How can a binder cover a patch of hydrocarbon while also satisfying the charges around it? That was the problem posed by this site on a DUF3791 domain-containing protein from unclassified Fibrobacter, where valines and isoleucines lay among acidic and basic side chains. All structures and outcomes here are a model's predictions, plausible but untested by experiment.

Target sequence: MSIETEFAVCCLEEYKFVHKMTGAAVIELFKKYNVVDYLIRHYEALHTTSLAYCVEDVDQYLSNRKRVSDNP

Starting minibinder, 89 residues: NEPLTLNDLEAFVGILAILAKKYREAKKEIRKGGKSKEAERAREKARSYKEDMATILAIIAKDPEAAEYVLSEYEDELFSVIEILKEDD

Modelled complex:
Amino acid sequence: MSIETEFAVCCLEEYKFVHKMTGAAVIELFKKYNVVDYLIRHYEALHTTSLAYCVEDVDQYLSNRKRVSDNP
Amino acid sequence: NEPLTLNDLEAFVGILAILAKKYREAKKEIRKGGKSKEAERAREKARSYKEDMATILAIIAKDPEAAEYVLSEYEDELFSVIEILKEDD
Repeated sequence: MSIETEFAVCCLEEYKFVHKMTGAAVIELFKKYNVVDYLIRHYEALHTTSLAYCVEDVDQYLSNRKRVSDNP
Repeated sequence: NEPLTLNDLEAFVGILAILAKKYREAKKEIRKGGKSKEAERAREKARSYKEDMATILAIIAKDPEAAEYVLSEYEDELFSVIEILKEDD
């Protein structure tokens, strides 16, 4: 078990709370855009901030990824 | 719905292990707290963690090769989660 993965799980649970989403919806979203990997890679910068800020940062990341890679 | 990669599976197993750990921690708070605010929050968290564990197992189960790999390589982790999901609380 790694502290980075634990941080990613905390962010996932907070994301569910902030956005009033089901676990299924958030897990599928995080899988599709590799959000867990993103959170692990940016652990050093993000873990010193609030979870609310981390949720906003995830939304920014998702917005950027959807413009570039989400092409039906 | 793309196939699960090995990196996906390793991440999911790590997340399952963390959820199981957090679930057990929440259960300890429930047993200590009765009706305290901490116990009420712990109940809500435990439900959320169980939901997420069930969701992840369902994703893995849809991919037979992934399911076989996890059962073979991470049997103890998988059974720990299954025991949690079978609990009536």

On the binder's first helix, Ile15, Ile18 and Leu19 gathered around target Val9, while Lys21 and Lys22 formed salt bridges with target Glu6. Its second helix faced target Glu13, Lys16, Ala24 and Ile27. Every mutation was made in the binder, and each variant was built on and compared with the template, the best design up to that point.

## Variant 1: across three helices

Ile15→Ala/Lys22→Asn/Ile59→Arg/Lys86→Leu modified the binder, and its predicted affinity fell sharply. No reliable bound arrangement emerged. Shortening the side chains that had met target Val9 and Glu6 may have contributed, but the mutations could not be judged separately.

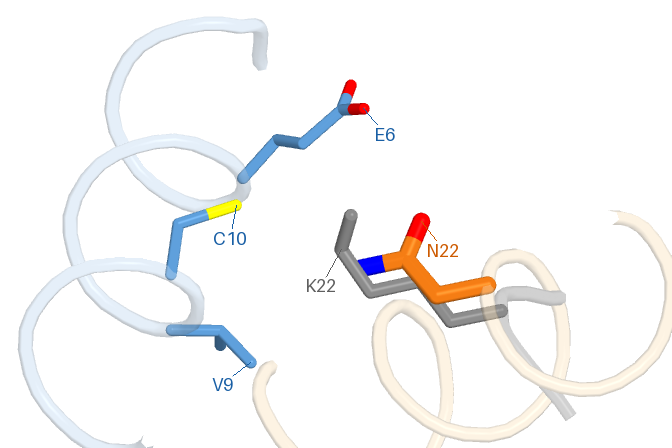
Lys22→Asn is shown near target Glu6, Val9 and Cys10, with the old side chain gray, the new one orange and target residues blue. Only one of the repeated predictions is pictured each time, with dashes for its possible hydrogen bonds; only those that persist from model to model count as bonds in the text.

## Variant 2: a proline in helix 1

The Ala17→Pro/Lys22→Gln mutant was expected to bind less avidly than the template. Position 17 lost its contact with target Met1, and neutral glutamine could not keep the salt bridge to target Glu6. Proline, lacking a backbone amide hydrogen, may also have strained the helix.

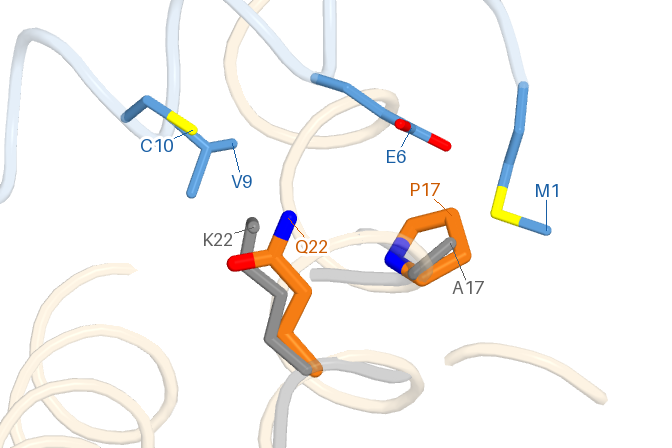
Lys22→Gln and Ala17→Pro appear with target Met1, Glu6 and Val9.

## Variant 3: positions 52 and 56

Binding was modelled for Asp52→Lys/Ile56→Phe, which hurt it badly. The binder could not be placed with confidence. Plausibly, the new lysine repelled target Lys16, the aspartate's former partner, or the ring crowded target Ile27.

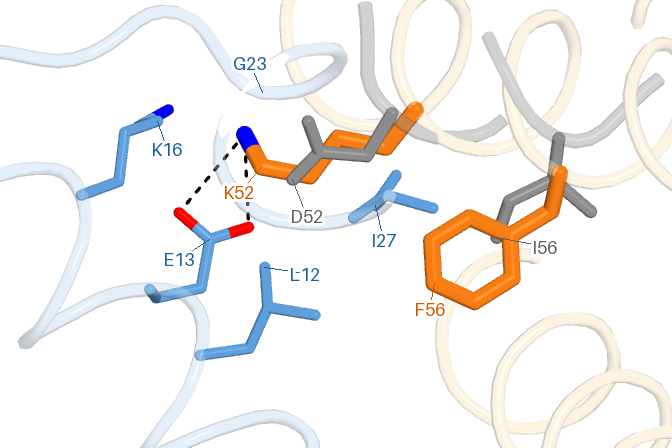
Asp52→Lys and Ile56→Phe appear with target Glu13, Lys16 and Ile27.

## Variant 4: positions 21 and 49

With Lys21→Met/Tyr49→Asn, computed affinity dropped steeply. Methionine gave up the salt bridge to target Glu6, and asparagine only grazed target Glu13, where the tyrosine had rested. Binder Ser48 and Glu51 also lost their links to target Glu13 and Lys16, respectively.

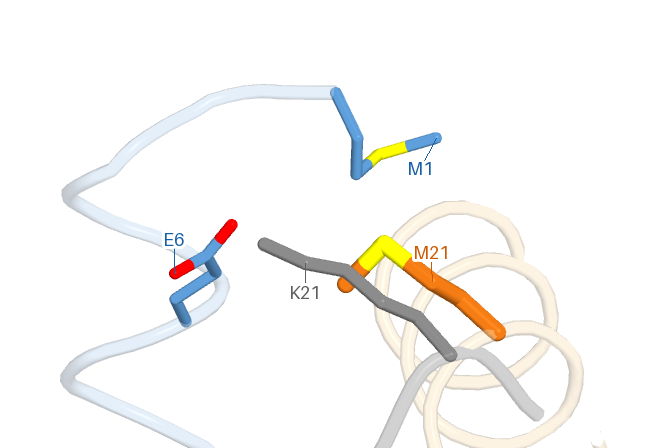
Lys21→Met is drawn beside target Met1 and Glu6.

## Variant 5: positions 4 and 21

The Leu4→Met/Lys21→Leu mutant was predicted to bind about as well as the template, and was not kept. The bridge from position 21 to target Glu6 disappeared again, but Leu21 leaned on target Met1 and Met4 on target Lys31. New packing may have offset the lost charge pair.

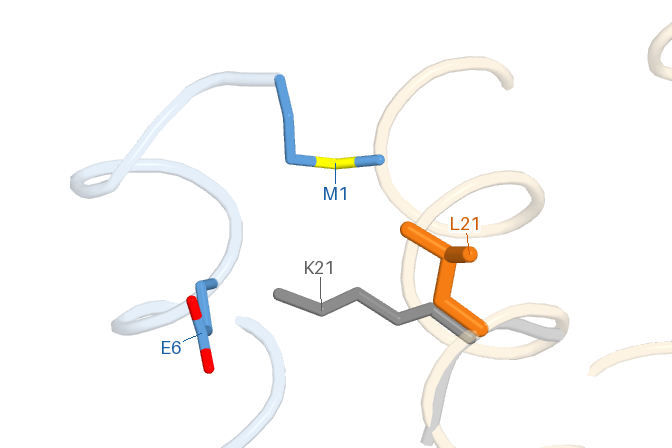
Lys21→Leu is drawn beside target Met1 and Glu6.

## Variant 6: arginine for lysine

Binding was computed for Lys21→Arg/Lys22→Arg, which helped it, and this variant became the template. Both arginines kept the salt bridges to target Glu6, perhaps with better geometry, since a guanidinium group offers a carboxylate a broad hydrogen-bonding edge. Farther along, binder Asp8 gained a hydrogen bond to target Asn34 and binder Phe12 met target Val36, although some contacts with target Val9 and Glu13 lapsed.

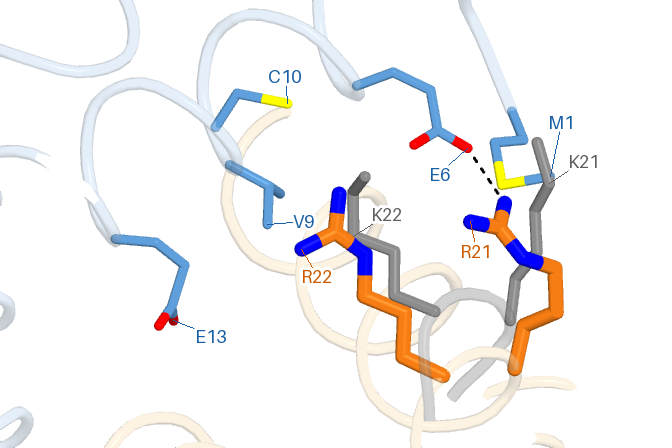
Lys21→Arg and Lys22→Arg appear with target Glu6, Val9 and Glu13.

## Variant 7: positions 18 and 52

Ile18→Val/Asp52→Thr altered the new template, and predicted affinity fell a long way. The shorter valine no longer reached target Thr5, while threonine replaced the salt bridge to target Lys16 with a hydrogen bond. Either change could have been responsible.

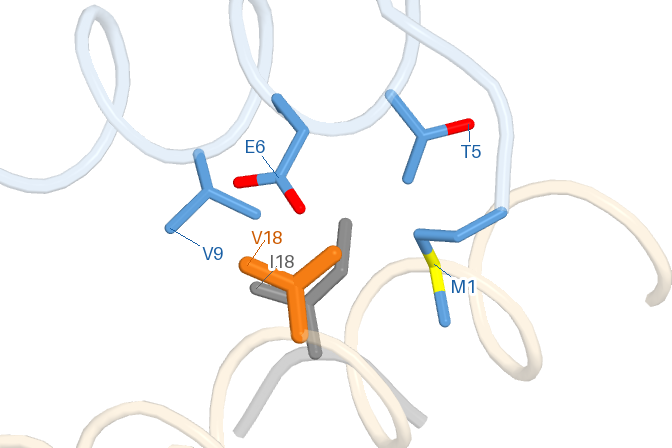
Ile18→Val is shown among target Met1, Thr5, Glu6 and Val9.

## Variant 8: positions 15, 21, 22 and 62

The Ile15→Ala/Arg21→Lys/Arg22→Asn/Lys62→Glu mutant was expected to bind far less avidly. Alanine scarcely reached target Val9 and left target Val36, and neither Lys21 nor Asn22 held target Glu6. Position 62 had no stable contact before or after, so the damage probably arose in helix 1.

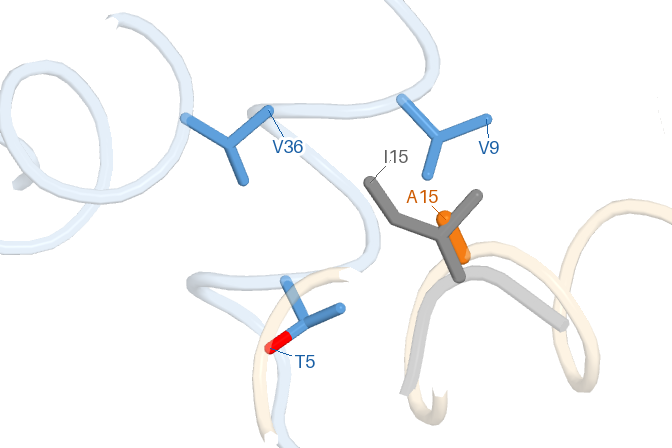
Ile15→Ala is shown with target Thr5, Val9 and Val36.

## Variant 9: positions 11 and 51

Binding was modelled for Ala11→Gln/Glu51→Asp, which neither helped nor hurt appreciably, so the template stayed. Glutamine kept the contact with target Val36 and added a hydrogen bond to target Asp37, while position 51 remained unengaged. Losses elsewhere, including binder Asp8's bond to target Asn34, may have cancelled the gains.

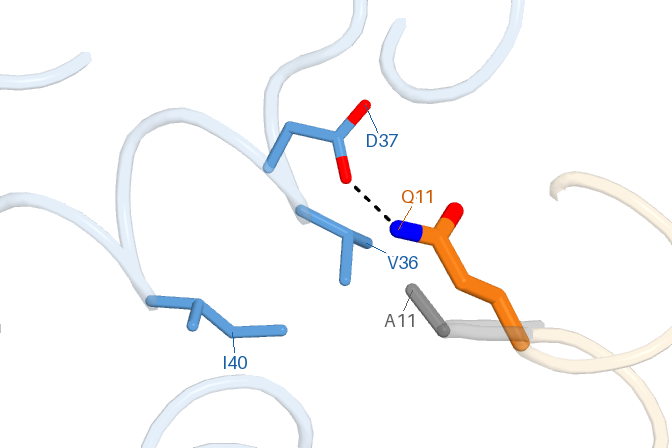
Ala11→Gln appears with target Val36, Asp37 and Ile40.

## Variant 10: a tyrosine at 18

After Ile18→Tyr/Arg21→Lys, computed affinity was much lower. Tyrosine still touched target Met1 and Val9 but lost Thr5 and Glu6, suggesting that a flat ring fitted less well than branched isoleucine. The lysine also failed to maintain the bridge to target Glu6.

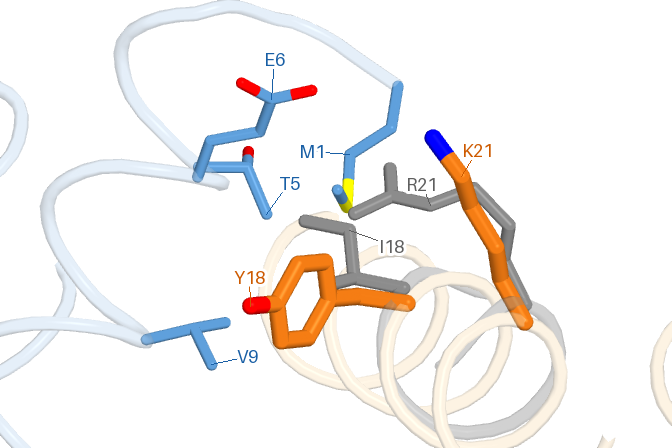
Ile18→Tyr and Arg21→Lys appear with target Met1, Thr5, Glu6 and Val9.

## Variant 11: a histidine at 15

The Asn1→Glu/Ile15→His mutant was predicted to bind much more weakly. Histidine left target Val36 for Leu12 and Ile27 while staying on Val9, and the binder shifted, losing contacts with target Lys31 and Asn34. Position 1 had hardly been involved, so a polar ring in nonpolar surroundings was the likelier cause.

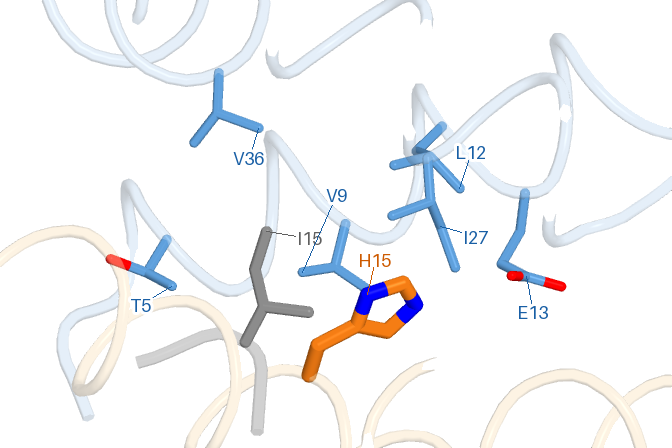
Ile15→His is drawn with target Val9, Leu12, Ile27 and Val36.

## Variant 12: positions 2, 8, 14 and 55

Binding was computed for Glu2→Asp/Asp8→Asn/Gly14→Thr/Thr55→Trp, which hurt it severely. Tryptophan added a hydrogen bond to target Glu28, Thr14 settled against target Met1 and Thr5, and Asn8 switched from target Asn34 to Lys31. Binder Phe12 and Ile59 lost some packing, but the contacts did not readily explain so large a fall.

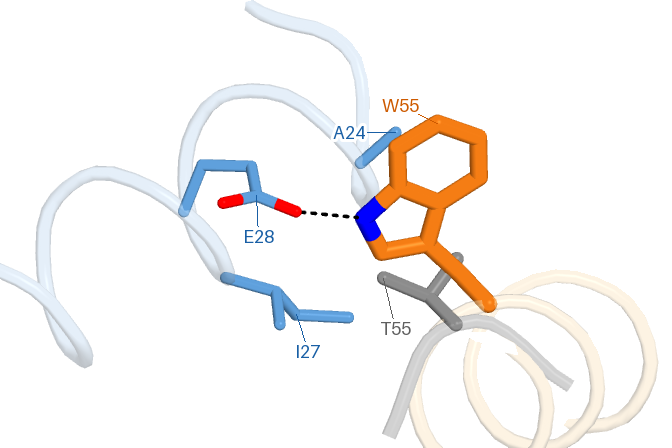
Thr55→Trp is shown beside target Ala24, Ile27 and Glu28.

## Variant 13: aromatic side chains

Leu4→Phe/Ile15→Phe/Ile18→Tyr/Ile56→Leu reshaped the binder, and its predicted affinity fell. Positions 4 and 56 kept their partners, but the rings at 15 and 18 moved off target Val9 toward Glu13. The binder sat differently and its Arg21 lost target Glu6, as if the original arrangement could not accommodate the extra bulk.

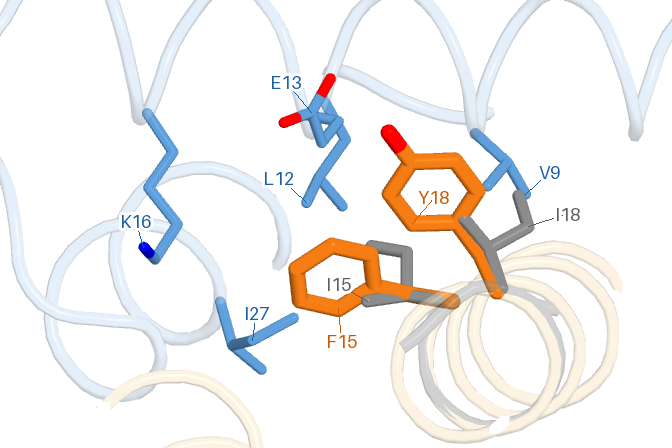
Ile15→Phe and Ile18→Tyr appear near target Val9, Leu12 and Glu13, with the old binder laid onto the new pose.

## Variant 14: helices 2 and 3

The Lys37→Ala/Asp52→Thr/Pro64→Lys/Glu75→Phe mutant was expected to bind far less avidly. Threonine hydrogen-bonded to target Glu13 and Lys16, but the binder moved and its Asp8 left target Asn34. The other mutated positions made no lasting target contact, so any effect of theirs was presumably indirect, perhaps through the fold.

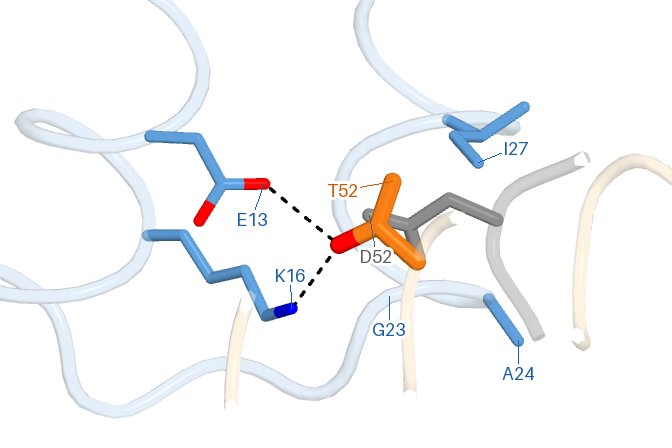
Asp52→Thr is drawn with target Glu13, Lys16 and Ile27.

## Variant 15: positions 11, 52, 55 and 59

Binding was modelled for Ala11→Gln/Asp52→Thr/Thr55→Ala/Ile59→Ala, which helped it, and all four mutations entered the template. Gln11 lay against target Val36, Asp37 and Ile40, hydrogen-bonding to the aspartate. Thr52 bonded to both target Glu13 and Lys16, removing a negative charge from beside the glutamate. Ala55 fitted against target Gly23 and Ile27, Ala59 largely withdrew, and binder Phe12 reached target Ile27.

Smaller side chains may have let the helices seat more closely. Yet Gln11 had appeared in a neutral variant and Thr52 in two much poorer ones, so only the combination could be credited.

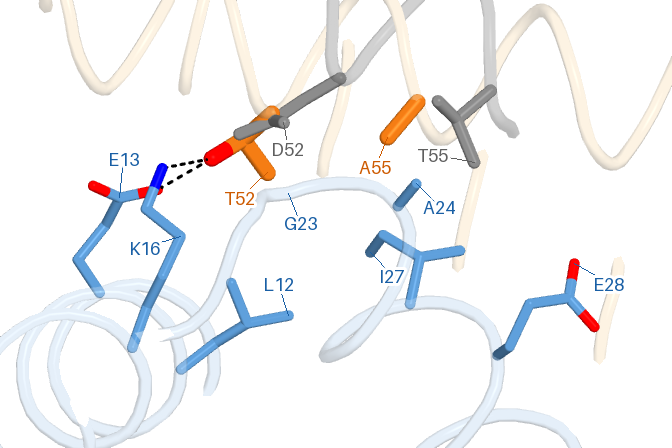
Asp52→Thr and Thr55→Ala appear with target Glu13, Lys16, Gly23 and Ile27.

## Variant 16: positions 18 and 19

With Ile18→Leu/Leu19→Ala, computed affinity declined. Leucine retained all of isoleucine's partners, but Ala19 lost target Val9 and binder Ala17 slipped off target Met1. Thinner nonpolar cover was a plausible cause, although the altered shape at 18 could also have mattered.

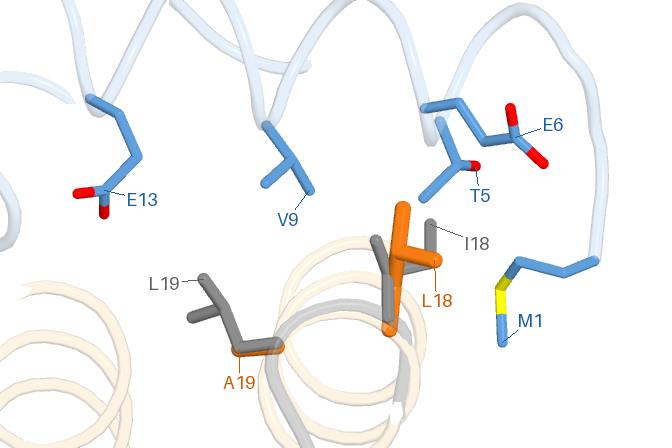
Ile18→Leu and Leu19→Ala are shown with target Met1, Thr5, Glu6 and Val9.

## Variant 17: two carboxylates

The Gln11→Glu/Ser48→Asp mutant was predicted to bind less avidly than the template. Each mutation replaced a neutral hydrogen-bonding group with a negative charge near another, Glu11 by target Asp37 and Asp48 by target Glu13. Repulsion probably outweighed the new salt bridge from Asp48 to target Lys16.

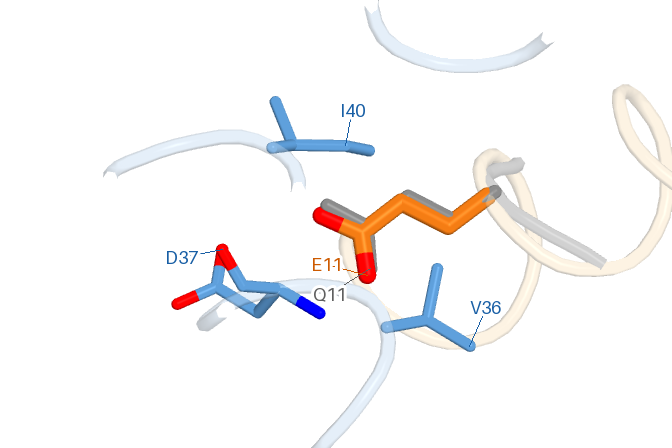
Gln11→Glu is drawn beside target Val36, Asp37 and Ile40.

## Variant 18: charges at 4 and 12

Binding was computed for Leu4→Lys/Phe12→Glu, which hurt it. Position 4 lost its hold on target Lys31. Glu12 formed a salt bridge with that lysine, but this apparently did not repay the loss of a ring that had spanned target Ile27, Lys31 and Val36.

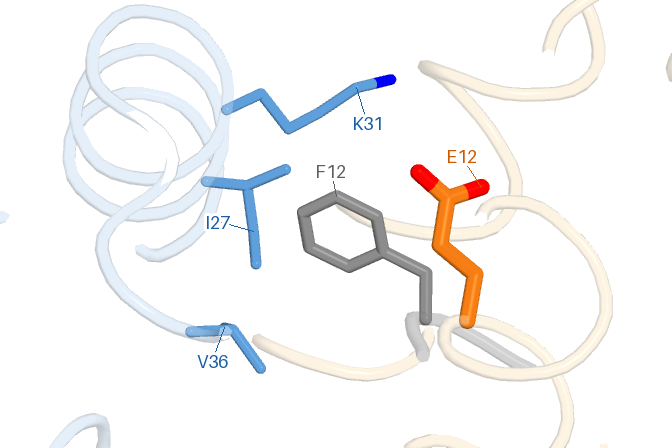
Phe12→Glu appears with target Ile27, Lys31 and Val36.

## Variant 19: along helix 2

Ser48→Phe/Ala55→Ser/Ile56→Leu/Ala59→Met modified the binder, and its predicted affinity fell. Phenylalanine exchanged serine's hydrogen bonds to target Glu13 and Lys16 for packing. Ser55 moved to target Ala24, Leu56 stayed on target Ile27, and Met59 packed there too, while binder Phe12 lost that contact. Lost hydrogen bonds or added bulk could each have contributed.

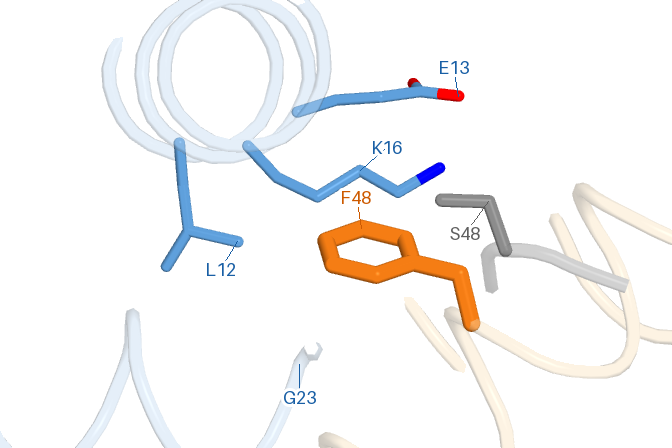
Ser48→Phe is shown with target Leu12, Glu13, Lys16 and Gly23.

## What the target wants

The best design was variant 15, predicted to bind far better than the start, with a confidently modelled interface. It carried Ala11→Gln/Lys21→Arg/Lys22→Arg/Asp52→Thr/Thr55→Ala/Ile59→Ala.

Final sequence: NEPLTLNDLEQFVGILAILARRYREAKKEIRKGGKSKEAERAREKARSYKETMAAILAAIAKDPEAAEYVLSEYEDELFSVIEILKEDD

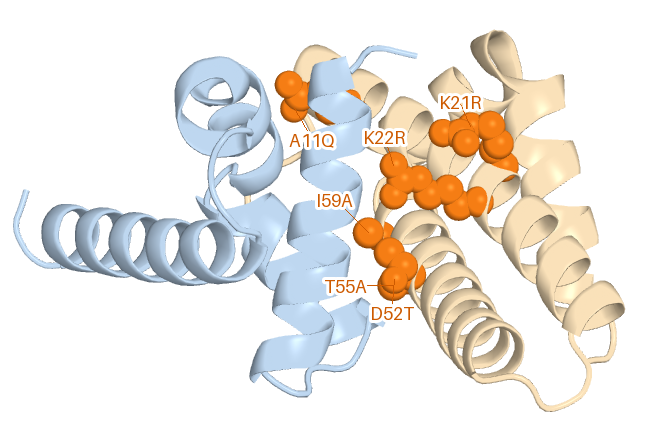
The whole final complex is shown with the target pale blue, the binder pale orange and the side chains that differ from the start as orange spheres.

The predictions favored a nonpolar center on the binder's first helix: Phe12 over target Ile27 and Val36, with Ile15, Ile18 and Leu19 around target Val9. Every variant that altered these residues fared worse, though none tested a mutation alone. On either side, the preferred design had arginines at 21 and 22 facing target Glu6, and neutral amides at 7 and 11 hydrogen-bonding to target Asp37.

On the second helix, the predictions favored small hydroxyl side chains at 48 and 52, able to bond to both target Glu13 and Lys16. Threonine at 52 was favored only alongside glutamine at 11 and alanines at 55 and 59, with binder Ile56 still resting on target Ile27.

The modelled results argued against rings or shorter side chains at 15 and 18, bulk at 55, and added carboxylates next to target Glu13 or Asp37. They also discouraged trading nonpolar packing for a salt bridge, and a larger side chain with more neighbors was no guarantee of higher predicted affinity.